# Designing a nanobody against YhbY

The target is the ribosome assembly RNA-binding protein YhbY from an Acidobacteriota bacterium.

Target sequence: MAVLTTKQRQFLKGLAHPLAPIVRVGKGGATASVIAETKKSLAAHELIKVRIDADDSSVRREIAEKLASEADAHLAATIGKIAILYREREEKPAIKLPSS

Starting nanobody, numbered sequentially along its chain: QVQLVESGGGLVQAGGSLRLSCAASGRLSNIKFMGWFRQAPGKEREFVAVVNFRDGTTDYAHSVKGRFTISRDNAKNTVYLQMNSLKPEDTAVYYCAVDQTDEDGRTQYYWGQGTQVTVSS

Structure prediction before any mutation:
């Protein structure tokens, strides 16, 4: 899986701006059920926001990175308690990333 | 297939106003959002404003808040952007975008061709 460029991350952040989080990570962290929900949401939408309720920013980053890795997705950004995840669909891709 | 037609762009002096409109037509499903992005020469396309077509709530990029107002006409599948107090840094091609869901619940994005806004000092 290719690494996102800075240009691509900024494009995804802009596109994600109006989205509401549709996945929430509670006290249990990136559990199997959260990972499964994340995969399903990425398959439908390619680009999603995940809310991570941990108070410590480094813990939130660690959870976001684990969740992205387990869901085979890019972590495009973390902003406060929100992680922005992206995975291009194989069928009917919705998002065309800018060239590097 | 969805078609987006932007209009209202042009040349204006700093401090002036323009009103953009964008009409969506074709194979429309469940429109979630319509909004505006812009791209200045040599820069990345950036978010400007959005309206939620289901509940009417709006949001704006920090750089335009208080100067730009987005509105909608659900009957016409049309979105408008009132741009007041324009600055030279607002110069860009403005793109209309539609975020909709198909019958299977999958996200689809469509973009217009863009309309040029040029703000002279």
């Amino acid at each position: 899986m290719a690494v996102l460029t800075t240009k691509q991350r900024q494009f995804l952040k802009g596109l994600a701006h109006p989205l509401a989080p549709i996945v929430r990570v509670g006290k249990g962290g990136a559990t199997a059920s959260v990972i499964a929900e994340t995969k399903k949401s990425l398959a439908a939408h390619e680009l999603i926001k995940v809310r991570i309720d941990a108070d410590d920013s480094s813990v939130r980053r660690e959870i976001a990175e684990k969740l992205a890795s387990e869901a085979d997705a890019h972590l495009a950004a973390t902003i406060g308690k929100i992680a922005i995840l992206y995975r291009e669909r194989e069928e009917k891709p919705a998002i065309k990333l800018p060239s590097s | 297939q969805v078609q987006l037609v932007e209009s209202g762009g042009g040349l204006v002096q700093a401090g002036g106003s323009l009103r953009l409109s964008c009409a969506a037509s074709g194979r429309l499903s469940n429109i979630k959002f319509m909004g505006w992005f812009r791209q200045a020469p040599g820069k990345e396309r950036e978010f400007v404003a959005v309206v939620n077509f289901r509940d009417g709530t709006t949001d704006y990029a920090h750089s335009v808040k208080g100067r730009f107002t987005i509105s909608r006409d659900n009957a016409k599948n049309t979105v408008y952007l009132q741009m007041n107090s324009l600055k030279p840094e607002d110069t860009a091609v403005y793109y209309c975008a539609v975020d909709q869901t198909d019958e299977d619940g999958r996200t689809q994005y469509y973009w217009g061709q863009g309309t040029q806004v040029t703000v002279s000092s």

Every structure and binding outcome described here comes from computational prediction, and none has been measured.

1. What does Y109W, a larger aromatic ring in the binder's CDR3, do to the starting design? Predicted binding is reduced. The tyrosine rests against the target's L15, A94 and I95, while the tryptophan keeps only L15. The bigger ring may sit awkwardly in this design, though one comparison cannot show that the lost contacts are the cause. The starting design remains the incumbent, the best so far.

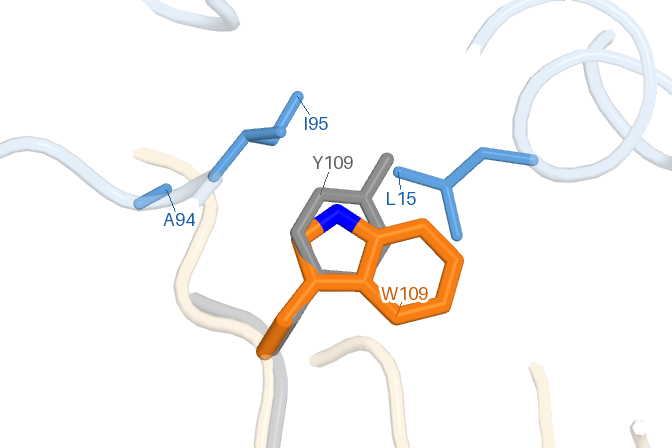
Y109W beside target L15, A94 and I95, with the old side chain gray, the new one orange and target residues blue. These views use one predicted model apiece and draw its polar contacts as dashes; the text follows the consensus of the predictions, so the two can differ.

2. How does the binder respond to T107S in CDR3? Predicted affinity is lower, and threonine stays. T107 makes backbone hydrogen bonds with the target's A44 and R89, and both packs against and hydrogen-bonds to its H45. The serine design cannot be placed reliably on the target. Serine keeps the hydroxyl but lacks the methyl group, which may help with packing or with holding the backbone in shape.

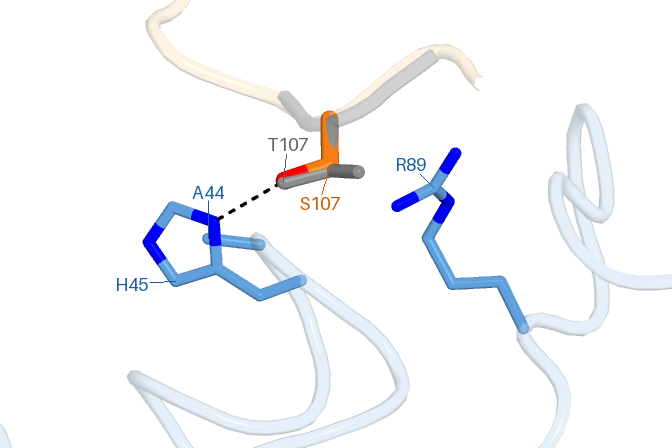
T107S with target A44, H45 and R89.

3. What about a larger polar side chain at the same position, T107H? Predicted binding is greatly reduced, so the incumbent stands. Again there is no dependable model of the complex from which to read new contacts. An imidazole ring plausibly fits poorly where threonine brings the loop close to target A44, H45 and R89.

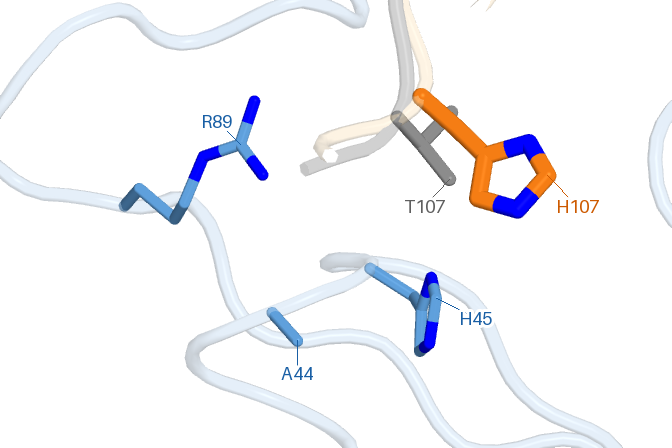
T107H with target A44, H45 and R89.

4. What happens when N52Y puts an aromatic ring in CDR2? Predicted binding is improved, and this design becomes the incumbent. The asparagine has no consistent contact with the target, whereas tyrosine lies against target P18 and hydrogen-bonds to its backbone. Aromatic faces pair well with proline rings, which probably contributes. The binder's framework contacts shift too: F47 gains P18, while both F37 and F47 lose target G14.

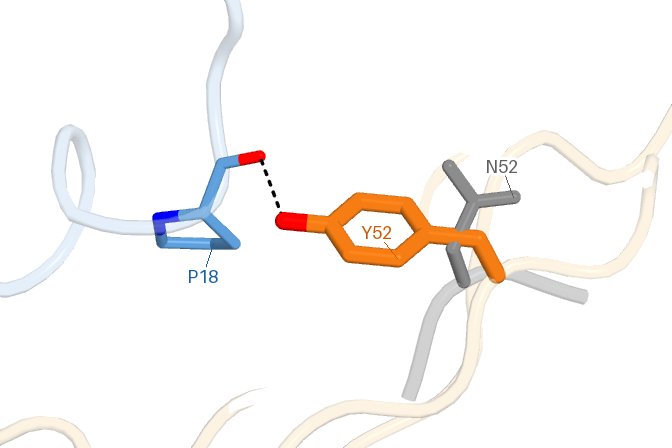
N52Y with target P18.

5. Does G105R, which adds a long, positive side chain to CDR3, make a difference? Predicted binding is essentially unchanged, and the substitution is not kept. Glycine and arginine alike only graze the target's A44 and H45, so the new charge seems to find no partner.

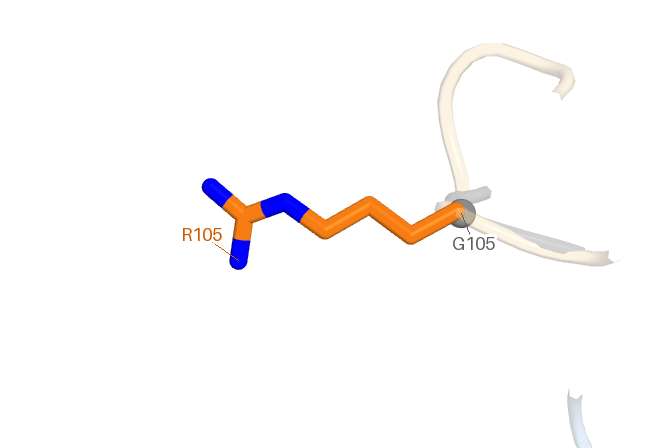
G105R, with no target residue near enough to draw.

6. What follows from V50L, which adds one carbon to a hydrophobic CDR2 residue? Predicted affinity is much lower, and valine is retained. V50 sits against target P18, but the leucine design yields no trustworthy bound arrangement. Since both residues are nonpolar, shape is the likelier problem: the binder's F33, F47 and Y52 also gather around this proline and may leave little room.

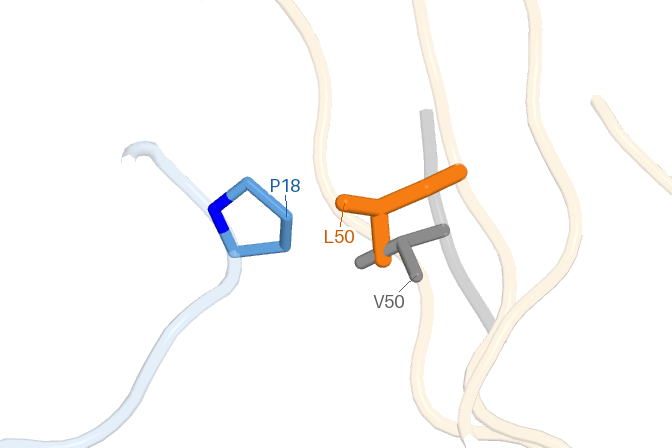
V50L with target P18.

7. How does the design fare when D99N removes a negative charge from CDR3? Predicted affinity is higher, and N99 joins Y52 in the incumbent. Both aspartate and asparagine merely brush target L19, so the contacts do not explain the gain. One possibility is that a neutral group is easier to shield from water beside a leucine.

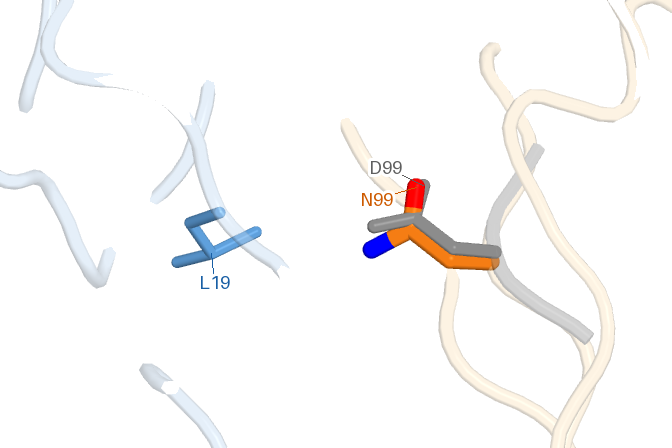
D99N with target L19.

8. What does an aromatic ring do in place of the CDR3 glycine, as G105F? It leaves predicted binding about the same. Phenylalanine hardly engages target A44 and H45, just as with glycine. The binder's R106 comes near the similarly positive target K92, with no evident net cost. The incumbent keeps G105.

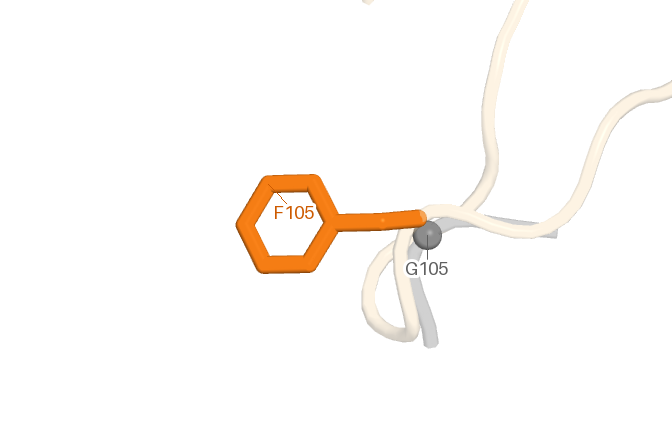
G105F, with no target residue close enough to show.

9. And a small polar residue there, G105S? Predicted binding is again practically unchanged, and the incumbent stays. Serine offers a hydroxyl, but contact with target A44 and H45 remains marginal and no new hydrogen bond appears.

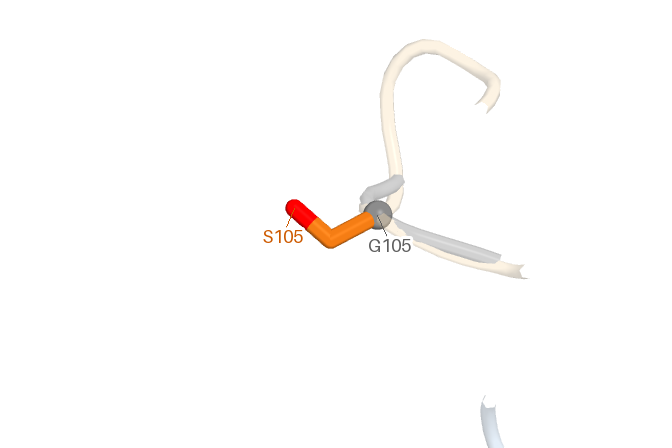
G105S, with no target residue within drawing distance.

10. What if Y109L exchanges the CDR3 tyrosine for an aliphatic side chain? Predicted affinity is about level, and the substitution is not carried forward. Leucine holds on to target L15 while giving up A94 and I95. This suggests that, in this design, a hydrophobic contact with L15 can suffice without the ring or its hydroxyl.

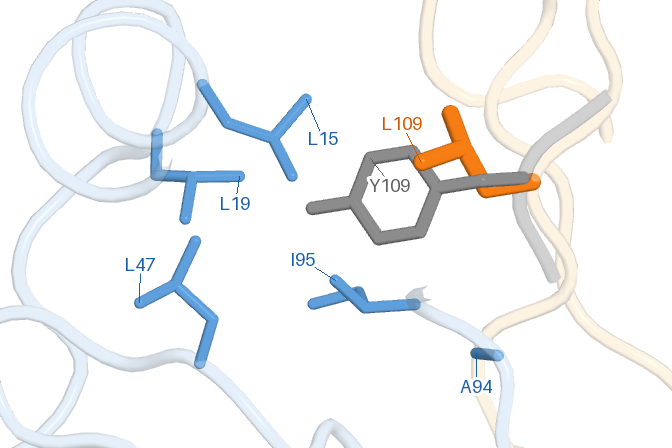
Y109L among target L15, L19, L47, A94 and I95.

11. How does Y109W behave in a binder that carries Y52 and N99? Predicted binding is improved, making this the new incumbent. Of the tyrosine's three target partners, tryptophan keeps L15 and I95, whereas in the first design it reaches only L15. Elsewhere, binder F37 gains target P18, and binder R106 trades the nearby positive charge of target R89 for that of K92. The two intervening substitutions may seat the binder so that the broad indole fits better, although their separate roles are not tested. The same substitution can therefore have opposite effects in different backgrounds.

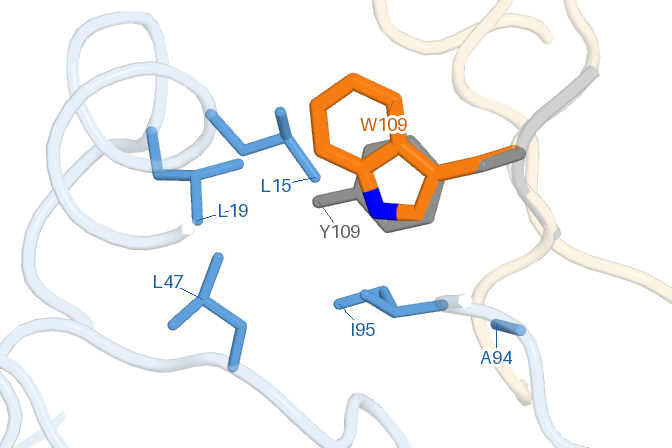
Y109W among target L15, L19, L47, A94 and I95.

12. What comes of Y52N, which restores the original CDR2 residue? Predicted affinity is lower, so tyrosine stays. Asparagine loses both the packing against target P18 and the hydrogen bond to its backbone. Binder R106 also moves away from target K92, but any relief from repulsion is apparently too small to compensate.

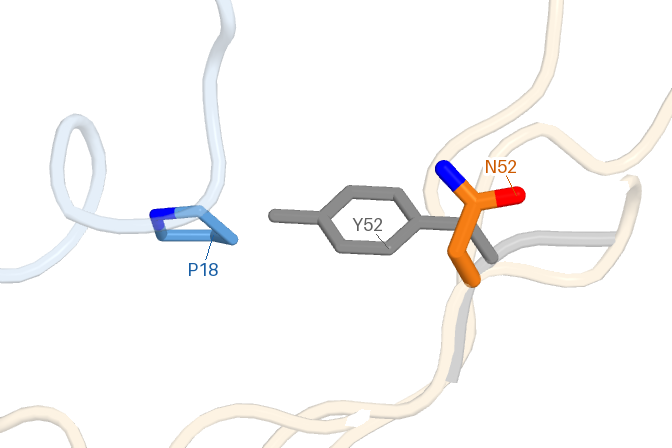
Y52N with target P18.

13. Does it matter if N99H replaces the CDR3 amide with an imidazole? Predicted binding is effectively unchanged, and N99 remains. Histidine, like asparagine, only skims target L19. Binder D104 gains a salt bridge with target K92, while binder R106 gains a hydrogen bond to the backbone of target E91 and approaches the positive target R89. These changes may offset each other or simply count for little.

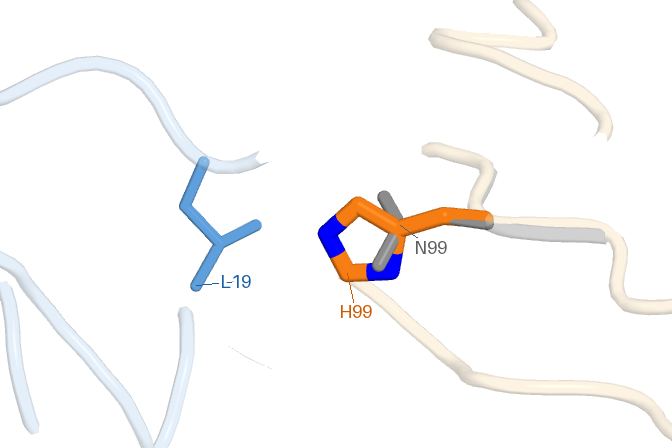
N99H with target L19.

14. What is the effect of Y52R, a flexible, positive side chain in CDR2? It reduces predicted binding, and the incumbent holds. Arginine preserves the hydrogen bond to the backbone of target P18 but not the packing, and binder F37 loses P18 as well. In CDR3, D104 pairs with target K92, Q108 meets target A94 and R106 nears the like charge of target R89. With so many shifts the cause is uncertain, but the hydrogen bond alone seems unable to replace the ring.

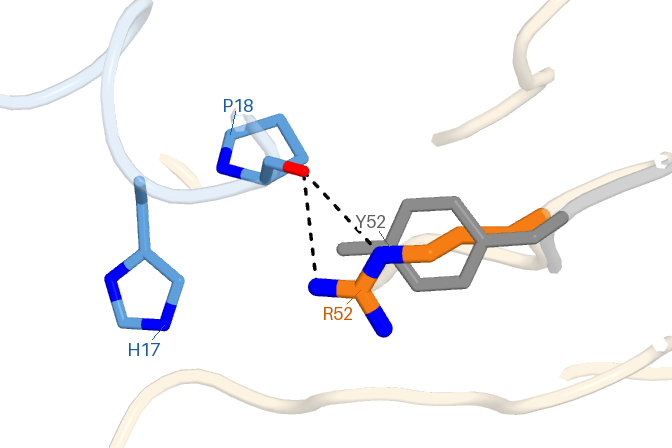
Y52R with target H17 and P18.

15. How does an amide compare with the CDR3 threonine, in T107N? Predicted affinity is lower, and T107 is kept. Asparagine retains the backbone hydrogen bonds with target A44 and R89 and still lies against H45, but the hydrogen bond to H45 disappears. That bond probably matters. Since serine also does worse despite having a hydroxyl, threonine's branched shape appears to count too.

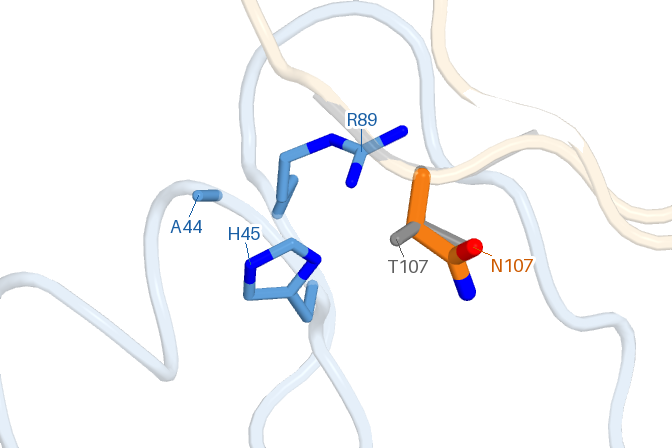
T107N with target A44, H45 and R89.

16. What happens when Y52F removes just the hydroxyl from the CDR2 tyrosine? Predicted binding is roughly unchanged, and the incumbent keeps Y52. Phenylalanine still covers target P18 but cannot hydrogen-bond to its backbone, and binder R106 is no longer near target K92. Set beside the arginine design, which keeps the bond and loses the packing, this points to the ring as the main contribution.

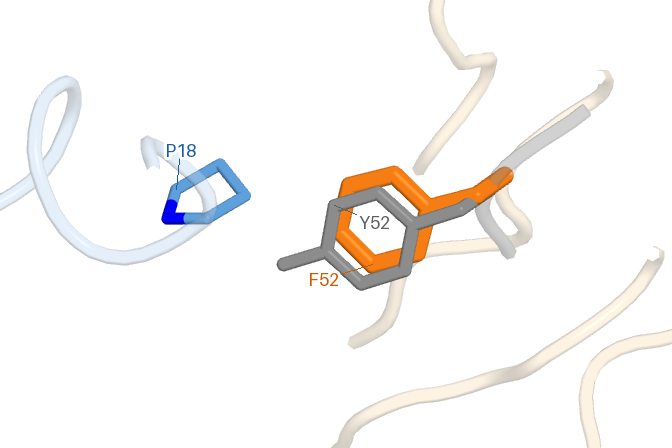
Y52F with target P18.

17. What does G105L, a branched hydrophobic residue in CDR3, do? Predicted affinity stays about where it is, and glycine is retained. Leucine, like glycine, makes only glancing contact with target A44 and H45, which fits a position at the fringe of the interface.

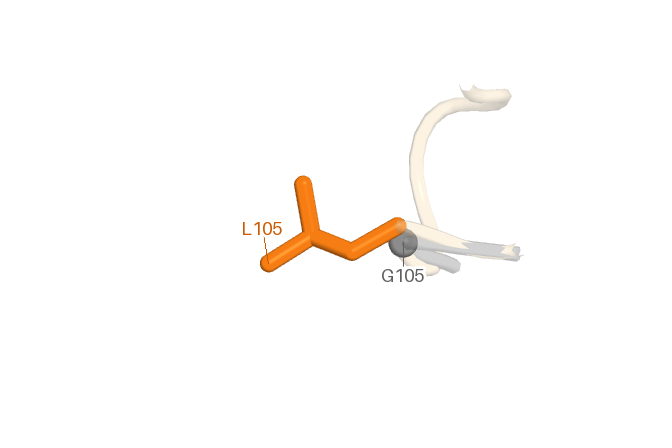
G105L, with no target residue near enough to appear.

18. How does a negative charge in CDR2, Y52E, affect the design? Predicted binding is reduced, and the substitution is dropped. Glutamate scarcely reaches target P18, losing both the tyrosine's packing and its hydrogen bond, while binder R106 moves away from target K92. A carboxylate has no broad nonpolar face to offer a proline, which likely explains the decline.

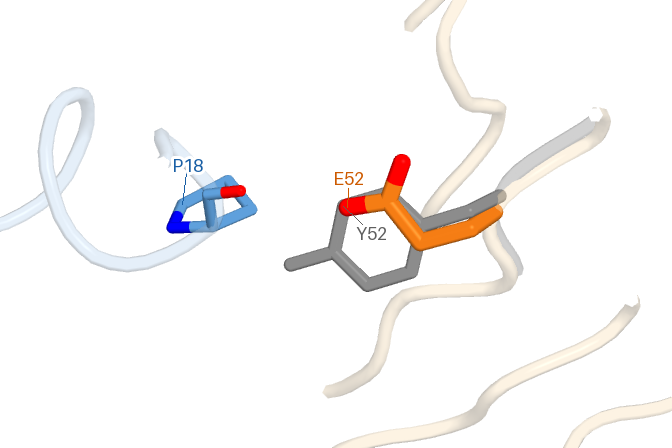
Y52E with target P18.

The best design overall is the one from step 11. It carries N52Y, D99N and Y109W, its predicted binding is greatly improved over the start, and its interface is modelled with confidence.

Final sequence: QVQLVESGGGLVQAGGSLRLSCAASGRLSNIKFMGWFRQAPGKEREFVAVVYFRDGTTDYAHSVKGRFTISRDNAKNTVYLQMNSLKPEDTAVYYCAVNQTDEDGRTQWYWGQGTQVTVSS

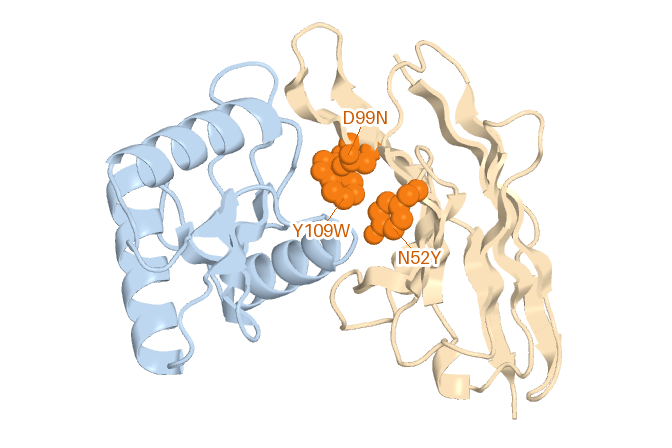
The whole final complex, with the target pale blue, the binder pale orange and the side chains that differ from the start as orange spheres.

What does this target want from a binder? The predictions favor close nonpolar packing around target P18, supplied by binder F33, F37, F47, V50 and an aromatic residue at 52. Tyrosine and phenylalanine serve about equally there. They also favor threonine at binder position 107, where it combines backbone hydrogen bonds to target A44 and R89 with packing and a hydrogen bond to H45.

Binder position 109 suits a hydrophobic side chain against target L15. Tryptophan, which also reaches target I95, does best once Y52 and N99 are present, but falls behind tyrosine in the starting design. At binder position 99, asparagine or histidine appears preferable to aspartate, for reasons the contacts do not reveal. The modelled interface also includes binder E44 against target K7 and Q10, R45 against target F11, W111 against target L15, and a salt bridge from R106 to target E91, though no substitution tests these.

The predictions argue against asparagine, arginine or glutamate at binder position 52, against serine or asparagine at 107, and most strongly against histidine at 107 or leucine at 50. Position 105 tolerates every side chain tried and gains from none of them.